Scientist: The target is the TOMM leader peptide-binding protein from Catellatospora.

Target sequence: MAAAVRLRETAVAAVGEFGRAVQARLLAGGATALDADRPEPGAARALVLVSWRPEPDRAQRFDELARRVGIGWLPVVLDHPLLVAGPWLAPGGPCYDCYLFRREQHDPKSRHRADLLAAYRADDTLGVYGHLPHHVRMAEGLIRLLLQNPQPGMTTMADLATMTVNRADLIARHGCPRCGAADTWGGDAGLAAVLAATAARLPEGAAR

Starting binder: MSQYLKNVENMLKILGYSPKTQEDFYKDLDGVFRYILKNKPPSISPEEIKEIEKTYKQFLKLLAKKGLLN

A model of the two together, with the target as the first chain:
């Protein structure tokens, strides 16, 4: 059984209003605050980065930090219509580069997503607004559930339009140059299928 | 009952929420329904508003069944 991580041993960083709302609830439950741009993990045994939009550059820096200090961490992104909690990234398991590689490898619209992410980098106000109070509760719940039984590579995706929940496991790329992981963590085909289905539901070239 | 509301109940079960936490979730969702139906934001089409009204009627029946209409 994977060891649970207590909320009081968790440091939480936030980006945007959604991120701050989820952070506030977790801090009320005993977590500590963490700066999203200059994170100092202290004695934390887990990091959480909660964002109102995709933030891959921040996520990459968190992955480097978490691996350096030897702890697990969790990205949580409101990527409308999906609320994505995961993958759980821990030492000895898949890394954020494996996630990015798998996502790009299986995303038939990867150029459009790259253009979207470039636009987000250029304008910190650009994104899909409209989180609701129950979305904040859902994000808190997904985070707590994962911390109670963390599984390397596990990702949970909630479709906010339908309220359906799907799980997928990120499989490390065999021979990944950064993490060197030999293990596979089931669910790679499932994650790729969910990401591809999400991209097909958006109008081509549009940000919501 | 609409598929949306069935999905909500399933999600609350997956998250393992206590009865009290589920009650708070339903109260938040009720507030969201009431805000949308009162204000009818222009980003939501008239057809979508009609579907939300239909779902809200079913949601109120769900709340009544759970004793949460006060």
């Amino acid at each position: 059984m994977a060891a649970a991580v207590r909320l009081r041993e968790t440091a939480v960083a936030a980006v945007g209003e959604f991120g701050r709302a989820v952070q506030a609830r977790l801090l009320a439950g005993g977590a500590t605050a963490l700066d999203a741009d200059r994170p100092e993990p202290g004695a934390a045994r887990a990091l959480v980065l909660v964002s109102w939009r995709p933030e891959p550059d921040r996520a990459q820096r968190f992955d480097e930090l978490a691996r350096r200090v030897g702890i697990g961490w969790l990205p949580v992104v409101l990527d409308h219509p999906l609320l994505v909690a995961g993958p759980w990234l821990a030492p000895g398991g898949p890394c954020y580069d494996c996630y990015l590689f798998r996502r790009e490898q299986h995303d038939p619209k990867s150029r459009h997503r790259a253009d979207l992410l470039a636009a987000y980098r250029a304008d910190d106000t650009l994104g899909v607004y409209g989180h609701l109070p129950h979305h904040v509760r859902m994000a808190e719940g997904l985070i707590r559930l994962l911390l109670q039984n963390p599984q390397p590579g596990m990702t949970t995706m909630a479709d906010l339009a339908t309220m359906t929940v799907n799980r997928a496991d990120l499989i490390a790329r065999h021979g990944c140059p950064r993490c060197g992981a030999a293990d596979t963590w089931g669910g790679d085909a499932g994650l790729a299928a969910v990401l591809a289905a999400t991209a097909a539901r958006l109008p081509e070239g549009a940000a919501r | 009952m609409s598929q949306y509301l069935k999905n909500v109940e399933n999600m609350l079960k997956i998250l393992g929420y206590s009865p009290k936490t589920q009650e708070d979730f339903y109260k938040d969702l009720d507030g969201v329904f009431r805000y949308i139906l009162k204000n009818k934001p222009p980003s939501i089409s008239p057809e979508e508003i009609k579907e939300i009204e239909k779902t809200y009627k079913q949601f109120l029946k769900l709340l009544a069944k759970k004793g949460l209409l006060n």

Colleague: Every structure and change in binding here is predicted by a model, not measured.

Scientist: What happens when the binder takes p.Met11Leu, p.Phe25Glu and p.Val32Ala?

Colleague: Computed binding goes down, and the mutant has no reliable placement. In the starting binder, Met11 on helix 1 meets target Met138 and Val165, while Phe25 and Val32 on helix 2 rest against target His134 and its neighbours. Replacing an interface ring with a charge may hurt, but that mutation isn't isolated.

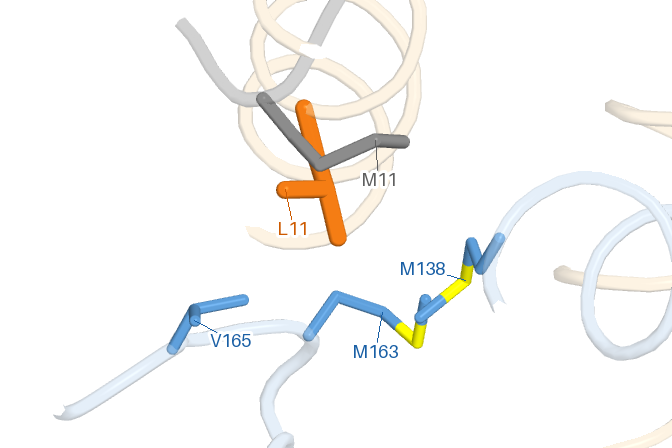
The p.Met11Leu site, with the old side chain gray, the new one orange, and target Met138, Met163 and Val165 blue. Each close-up shows one of several predicted models, with close polar atoms joined by dashes; the text counts only contacts that most of the models share.

Scientist: And p.Tyr17Trp, in the loop after helix 1?

Colleague: Computed binding goes up, making this the baseline. Tyrosine hydrogen-bonds to the backbone of target Arg137 and touches Gly141. Tryptophan gives up that bond but lies against Arg137, Met138 and Gly141, so its broader ring apparently more than compensates.

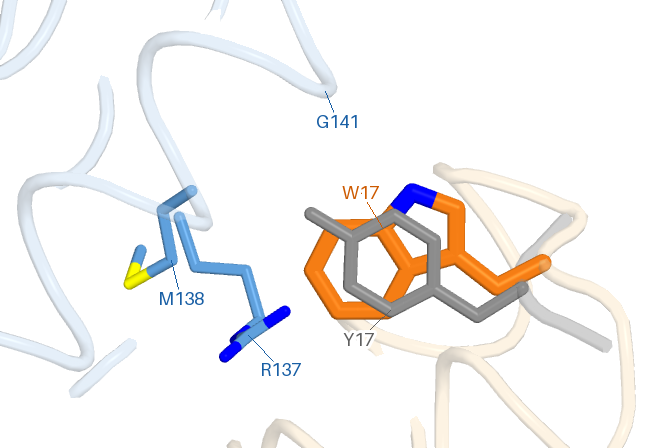
The p.Tyr17Trp site beside target Arg137, Met138 and Gly141.

Scientist: What about p.Tyr4Gly, in helix 1?

Colleague: Computed binding drops sharply, with no convincing complex. Tyr4 covers target Thr162 and Met163. Glycine has no side chain to do that and may also loosen the helix.

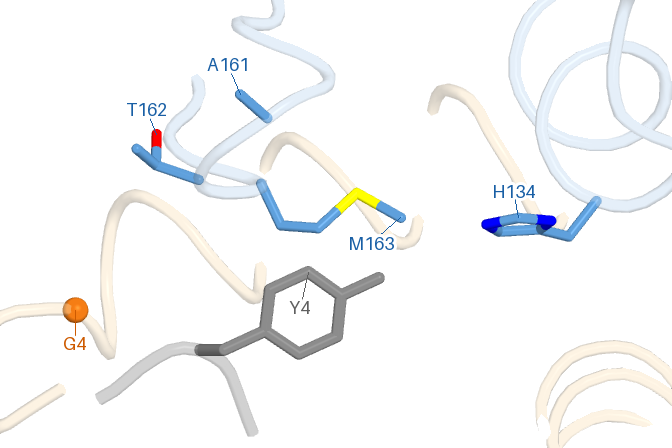
The p.Tyr4Gly mutant overlaid on the earlier pose, near target Thr162 and Met163.

Scientist: How do p.Met11Phe, p.Asp30Glu and p.Lys38Glu fare?

Colleague: They raise computed binding, and all three are kept. Phe11 retains target Met138 and Val165 and also reaches Leu142 and Met163. Fuller coverage of this hydrophobic patch may help, though the glutamates could contribute despite making no consistent target contact.

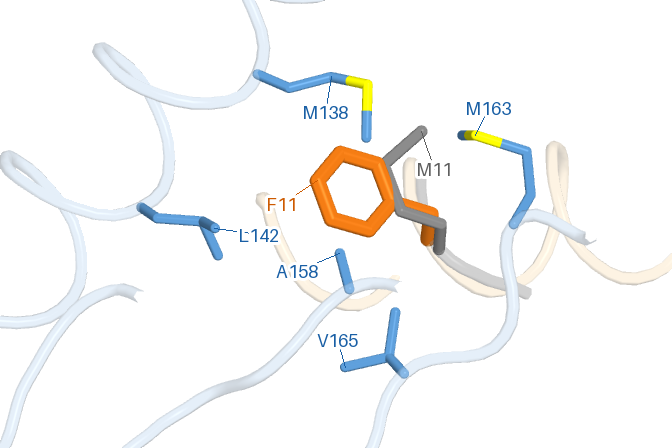
The p.Met11Phe site among target Met138, Leu142, Met163 and Val165.

Scientist: Then p.Gln3Lys, p.Val8Leu and p.Phe11Leu?

Colleague: Computed binding is essentially unchanged, so the baseline stays. Leu8 touches target Met163 as valine does, and position 3 remains off the interface. Leu11 gives up target Leu142 and Met163, suggesting that phenylalanine's extra reach is dispensable.

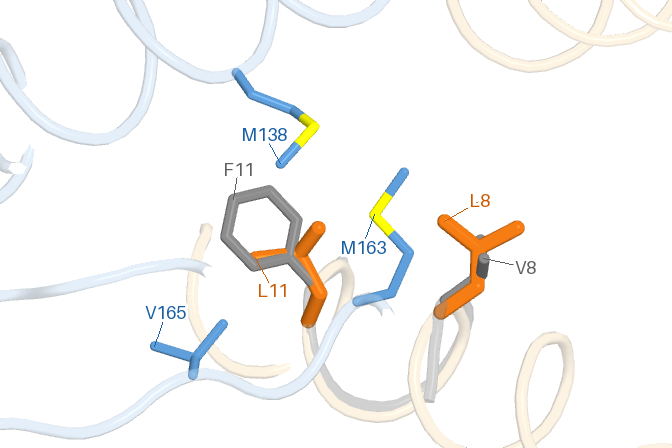
The p.Phe11Leu and p.Val8Leu sites by target Met138, Met163 and Val165, with the old binder overlaid on the new pose.

Scientist: What of p.Val8Ile, p.Phe11Met, p.Leu12His and p.Lys61Asp?

Colleague: Computed binding rises, and this mutant becomes the baseline. Ile8 keeps target Met163, Met11 returns to just Met138 and Val165, and binder Trp17 picks up target Met138 again. Positions 12 and 61 make no lasting contact. These contacts don't clearly explain the gain.

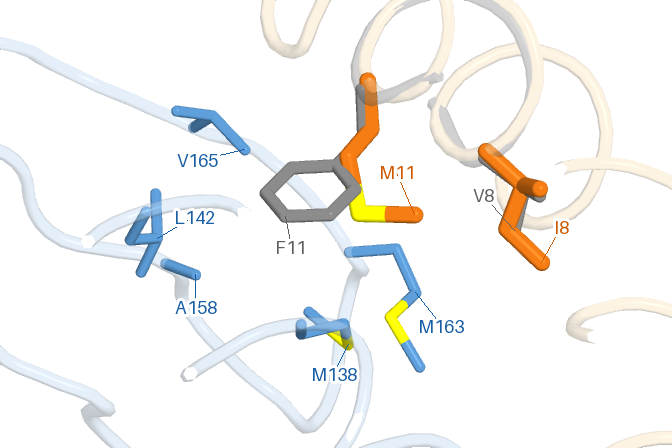
The p.Phe11Met and p.Val8Ile sites with target Met138, Leu142, Met163 and Val165.

Scientist: And p.Tyr4Phe, p.Thr21Glu and p.Leu60Lys?

Colleague: Computed binding goes up, and all three carry forward. Phe4 leaves target Thr162 but stays on Met163, so the hydroxyl seems unnecessary. The other two positions lie outside the interface, and the credit can't be apportioned.

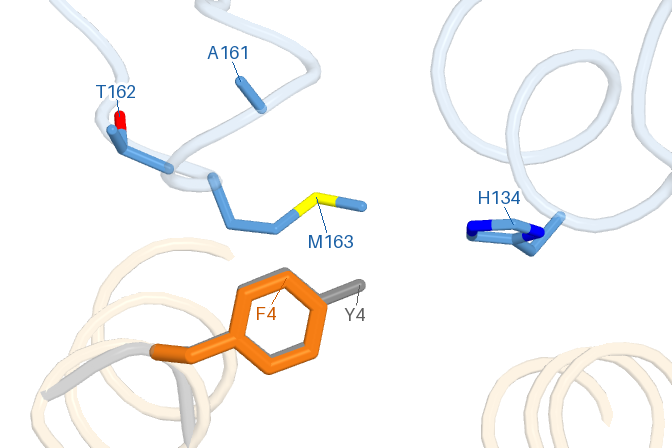
The p.Tyr4Phe site near target Thr162 and Met163.

Scientist: What does p.Asp24Thr do in helix 2?

Colleague: It sends computed binding far down. In the baseline, Asp24 forms a salt bridge with target Arg137; neutral threonine merely touches it. Binder Val32 also loses target Pro133 and His134. This single mutation suggests that the charge pair helps seat helix 2.

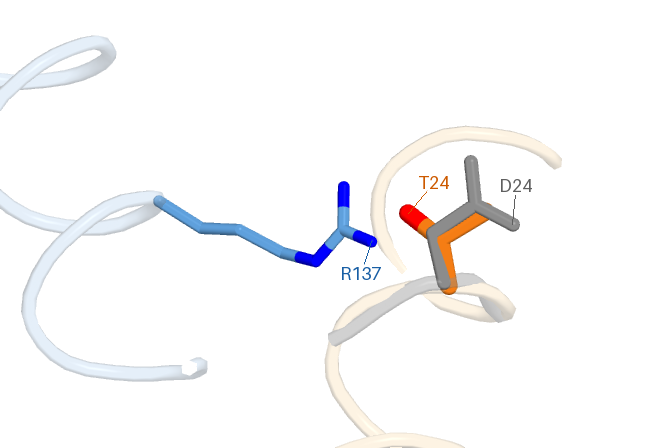
The p.Asp24Thr site facing target Arg137.

Scientist: How about p.Phe4Ala, p.Ile14Val, p.Phe25Trp and p.Leu29Ser?

Colleague: Computed binding falls steeply, and the binder's position is uncertain. Baseline Phe4, Ile14 and Leu29 meet target Met163, Val165 and His134, respectively. Shrinking all three probably strips away hydrophobic contact, while Trp25 may crowd the space phenylalanine occupies.

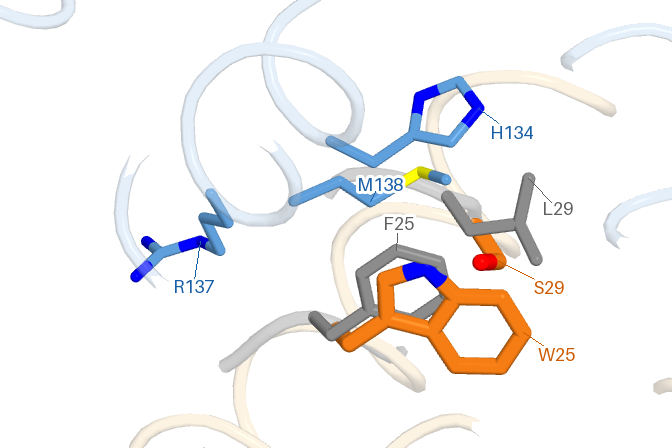
The p.Phe25Trp and p.Leu29Ser mutations overlaid on the earlier pose, by target His134, Arg137 and Met138.

Scientist: What comes of p.Met11Gly, p.Leu15Ile, p.Asp24Glu and p.Asp28Glu?

Colleague: A large drop in computed binding, and the binder shifts. Gly11 loses target Met138 and only grazes Val165, while Ile15 keeps target Gly141 and Leu142. Both glutamates still form salt bridges with target Arg137 but no longer lie snugly against it. Preserving charge evidently isn't enough here.

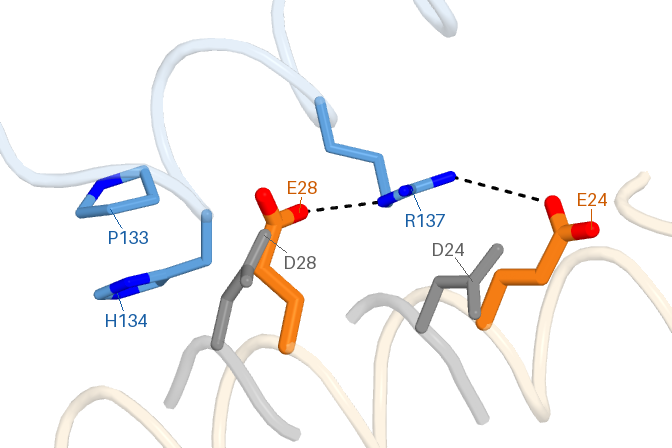
The p.Asp28Glu and p.Asp24Glu sites with target Pro133, His134 and Arg137.

Scientist: And p.Ile14Phe, p.Asp24Lys and p.Phe25Tyr?

Colleague: Computed binding goes down heavily, with the binder displaced. Phe14 extends beyond target Val165 to Leu145, Thr156 and Arg167, but Tyr25 loses target Met138. Lys24 replaces a salt bridge with a like charge beside target Arg137, which plausibly outweighs the added contacts.

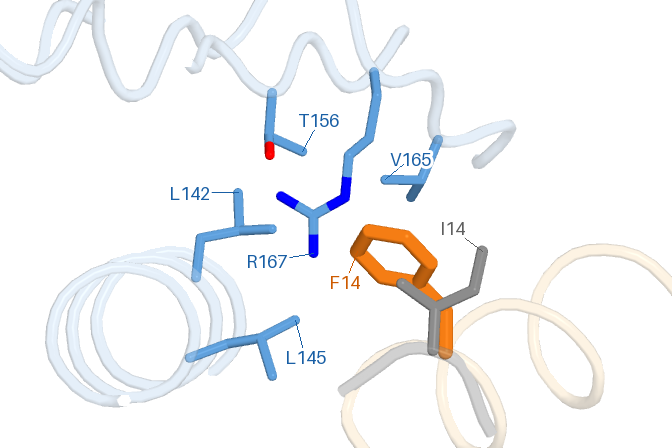
The p.Ile14Phe site among target Leu145, Thr156, Val165 and Arg167.

Scientist: What about p.Met11Asn, p.Ile14Leu, p.Trp17Tyr and p.Val32Leu?

Colleague: Computed binding plunges, leaving no trustworthy arrangement. Asparagine is probably too polar for target Met138 and Val165, methionine's partners, and Tyr17 reverses an earlier gain. The leucines' effects can't be separated out.

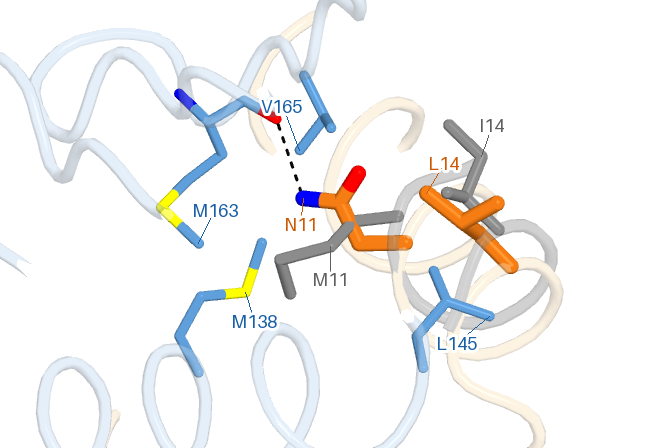
The p.Met11Asn and p.Ile14Leu sites near target Met138, Leu145 and Val165.

Scientist: Then p.Ile8Gly, p.Asp24Gln, p.Asp28Asn and p.Leu29Lys?

Colleague: Computed binding is much lower, and no dependable complex emerges. The amides remove both negative charges paired with target Arg137. Glycine removes a side chain resting on target Met163, and lysine puts a charge where leucine meets target His134. Any of these could contribute.

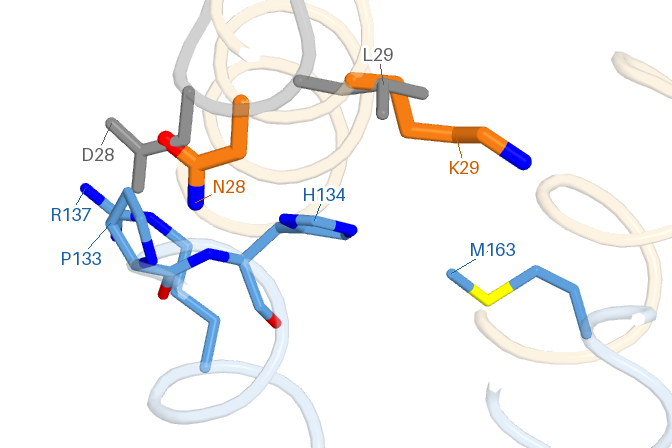
The p.Asp28Asn and p.Leu29Lys mutations overlaid on the earlier pose, by target Pro133, His134 and Arg137.

Scientist: How do p.Asn7Met, p.Phe25Asn, p.Leu29Asn and p.Val32Asn compare?

Colleague: They cut computed binding severely, and the placement is unresolved. Methionine can't reproduce Asn7's hydrogen bond to the backbone of target Thr162. The new asparagines turn helix 2's hydrophobic face polar, likely spoiling its fit around target His134.

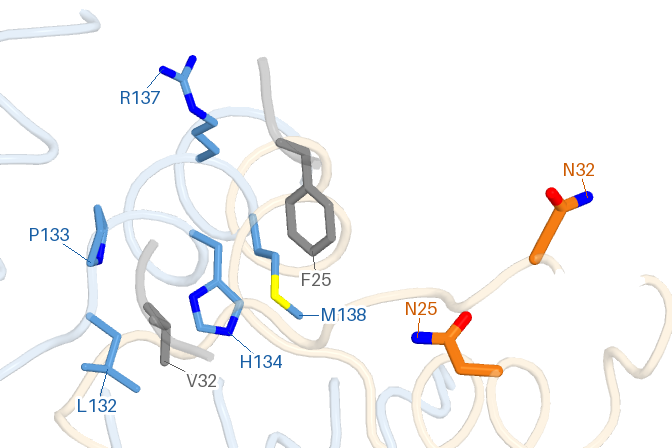
The p.Val32Asn and p.Phe25Asn mutations overlaid on the earlier pose, near target Leu132, His134 and Met138.

Scientist: And p.Phe4Val, p.Ile14Leu and p.Leu15Val, all in helix 1?

Colleague: Computed binding goes down. Each position keeps its partners, Leu14 adds target Leu145, and binder Phe25 gains target Met163. However, binder Asp24 loses its salt bridge and Val32 leaves target His134, so reshaping one helix may unsettle the other.

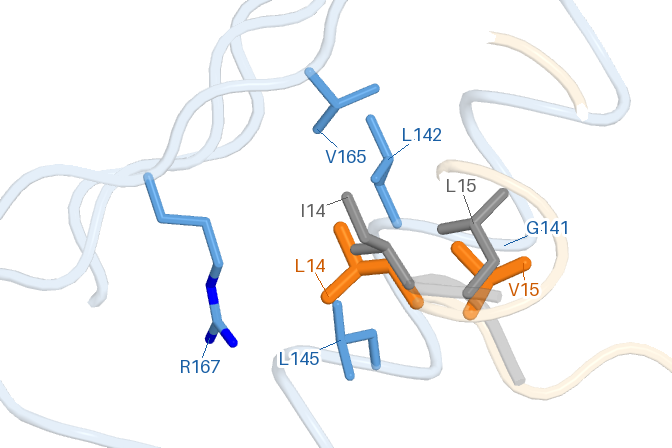
The p.Ile14Leu and p.Leu15Val sites with target Gly141, Leu142, Leu145 and Val165.

Scientist: What follows from p.Ile14Arg, p.Leu15Val and p.Val32Trp?

Colleague: Computed binding falls a long way, without a credible docked structure. Arg14 brings charge to a position facing hydrophobic target Val165, and Val15 has less reach than leucine. Trp32 may be too bulky for valine's spot against target Leu132, Pro133 and His134.

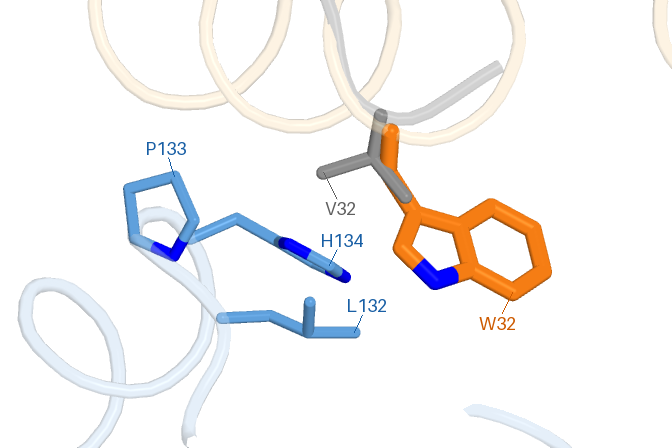
The p.Val32Trp mutation overlaid on the earlier pose, beside target Leu132, Pro133 and His134.

Scientist: What about p.Trp17Phe, p.Phe25Val, p.Ser45Pro and p.Glu48Phe?

Colleague: Computed binding declines sharply. The smaller residues at 17 and 25 both lose target Met138, and binder Val25 and Asp28 let go of target Arg137. New contacts, including a hydrogen bond from Asp28 to the backbone of target His134, apparently can't compensate. Positions 45 and 48 stay off the interface.

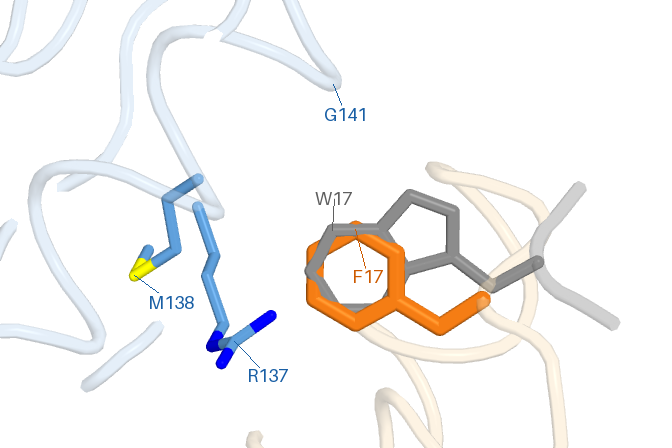
The p.Trp17Phe site by target Arg137, Met138 and Gly141.

Scientist: And p.Asp24Glu, p.Phe25Tyr and p.Asp28Met?

Colleague: Computed binding goes far down. Glu24 pairs with target Arg25 as well as Arg137, but Met28, though touching the same residues as aspartate, forms no salt bridge. Binder Tyr25 again loses target Met138, perhaps because its hydroxyl suits that nonpolar surface poorly.

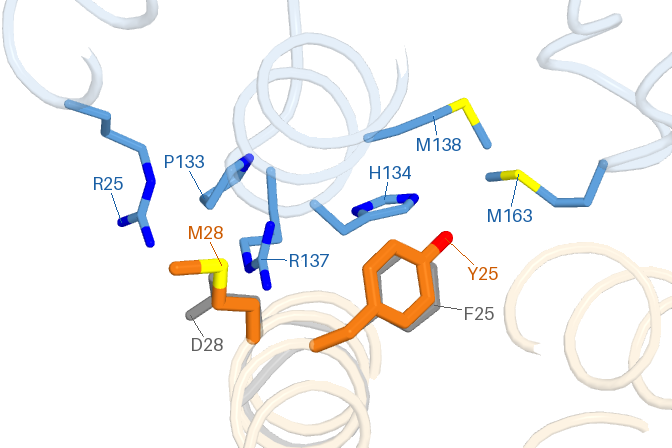
The p.Asp28Met and p.Phe25Tyr sites with target Pro133, His134, Arg137 and Met138.

Scientist: Which design is best overall?

Colleague: The baseline carrying p.Tyr4Phe, p.Val8Ile, p.Leu12His, p.Tyr17Trp, p.Thr21Glu, p.Asp30Glu, p.Lys38Glu, p.Leu60Lys and p.Lys61Asp. Its computed binding is far above the starting binder's, and its interface is confidently predicted.

Its sequence: MSQFLKNIENMHKILGWSPKEQEDFYKDLEGVFRYILENKPPSISPEEIKEIEKTYKQFKDLLAKKGLLN

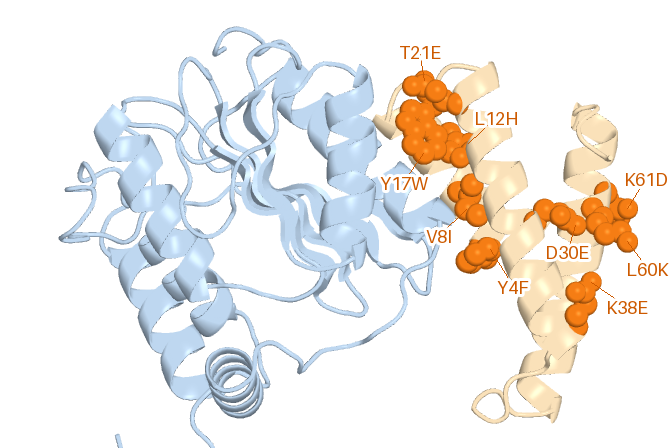
The whole final complex, with the target pale blue, the binder pale orange, and side chains that differ from the start as orange spheres.

Scientist: So what does this target want from a binder?

Colleague: The predictions favor a hydrophobic face on helix 1: Phe4 and Ile8 on target Met163, methionine or another sizeable nonpolar residue at 11 on target Met138 and Val165, Ile14 on target Val165, and Leu15 on target Gly141 and Leu142. Binder Asn7 adds a hydrogen bond to the target backbone, and tryptophan is preferred over tyrosine at loop position 17.

On helix 2, they favor Asp24 and Asp28 paired with target Arg137, and nonpolar Phe25, Leu29 and Val32 around target His134. The clearest things to avoid are glycine at 4 and losing the acid at 24. Mutants that shrink the hydrophobic contacts, make them polar or enlarge positions 25 and 32 also fare poorly, though that evidence comes from combined mutations.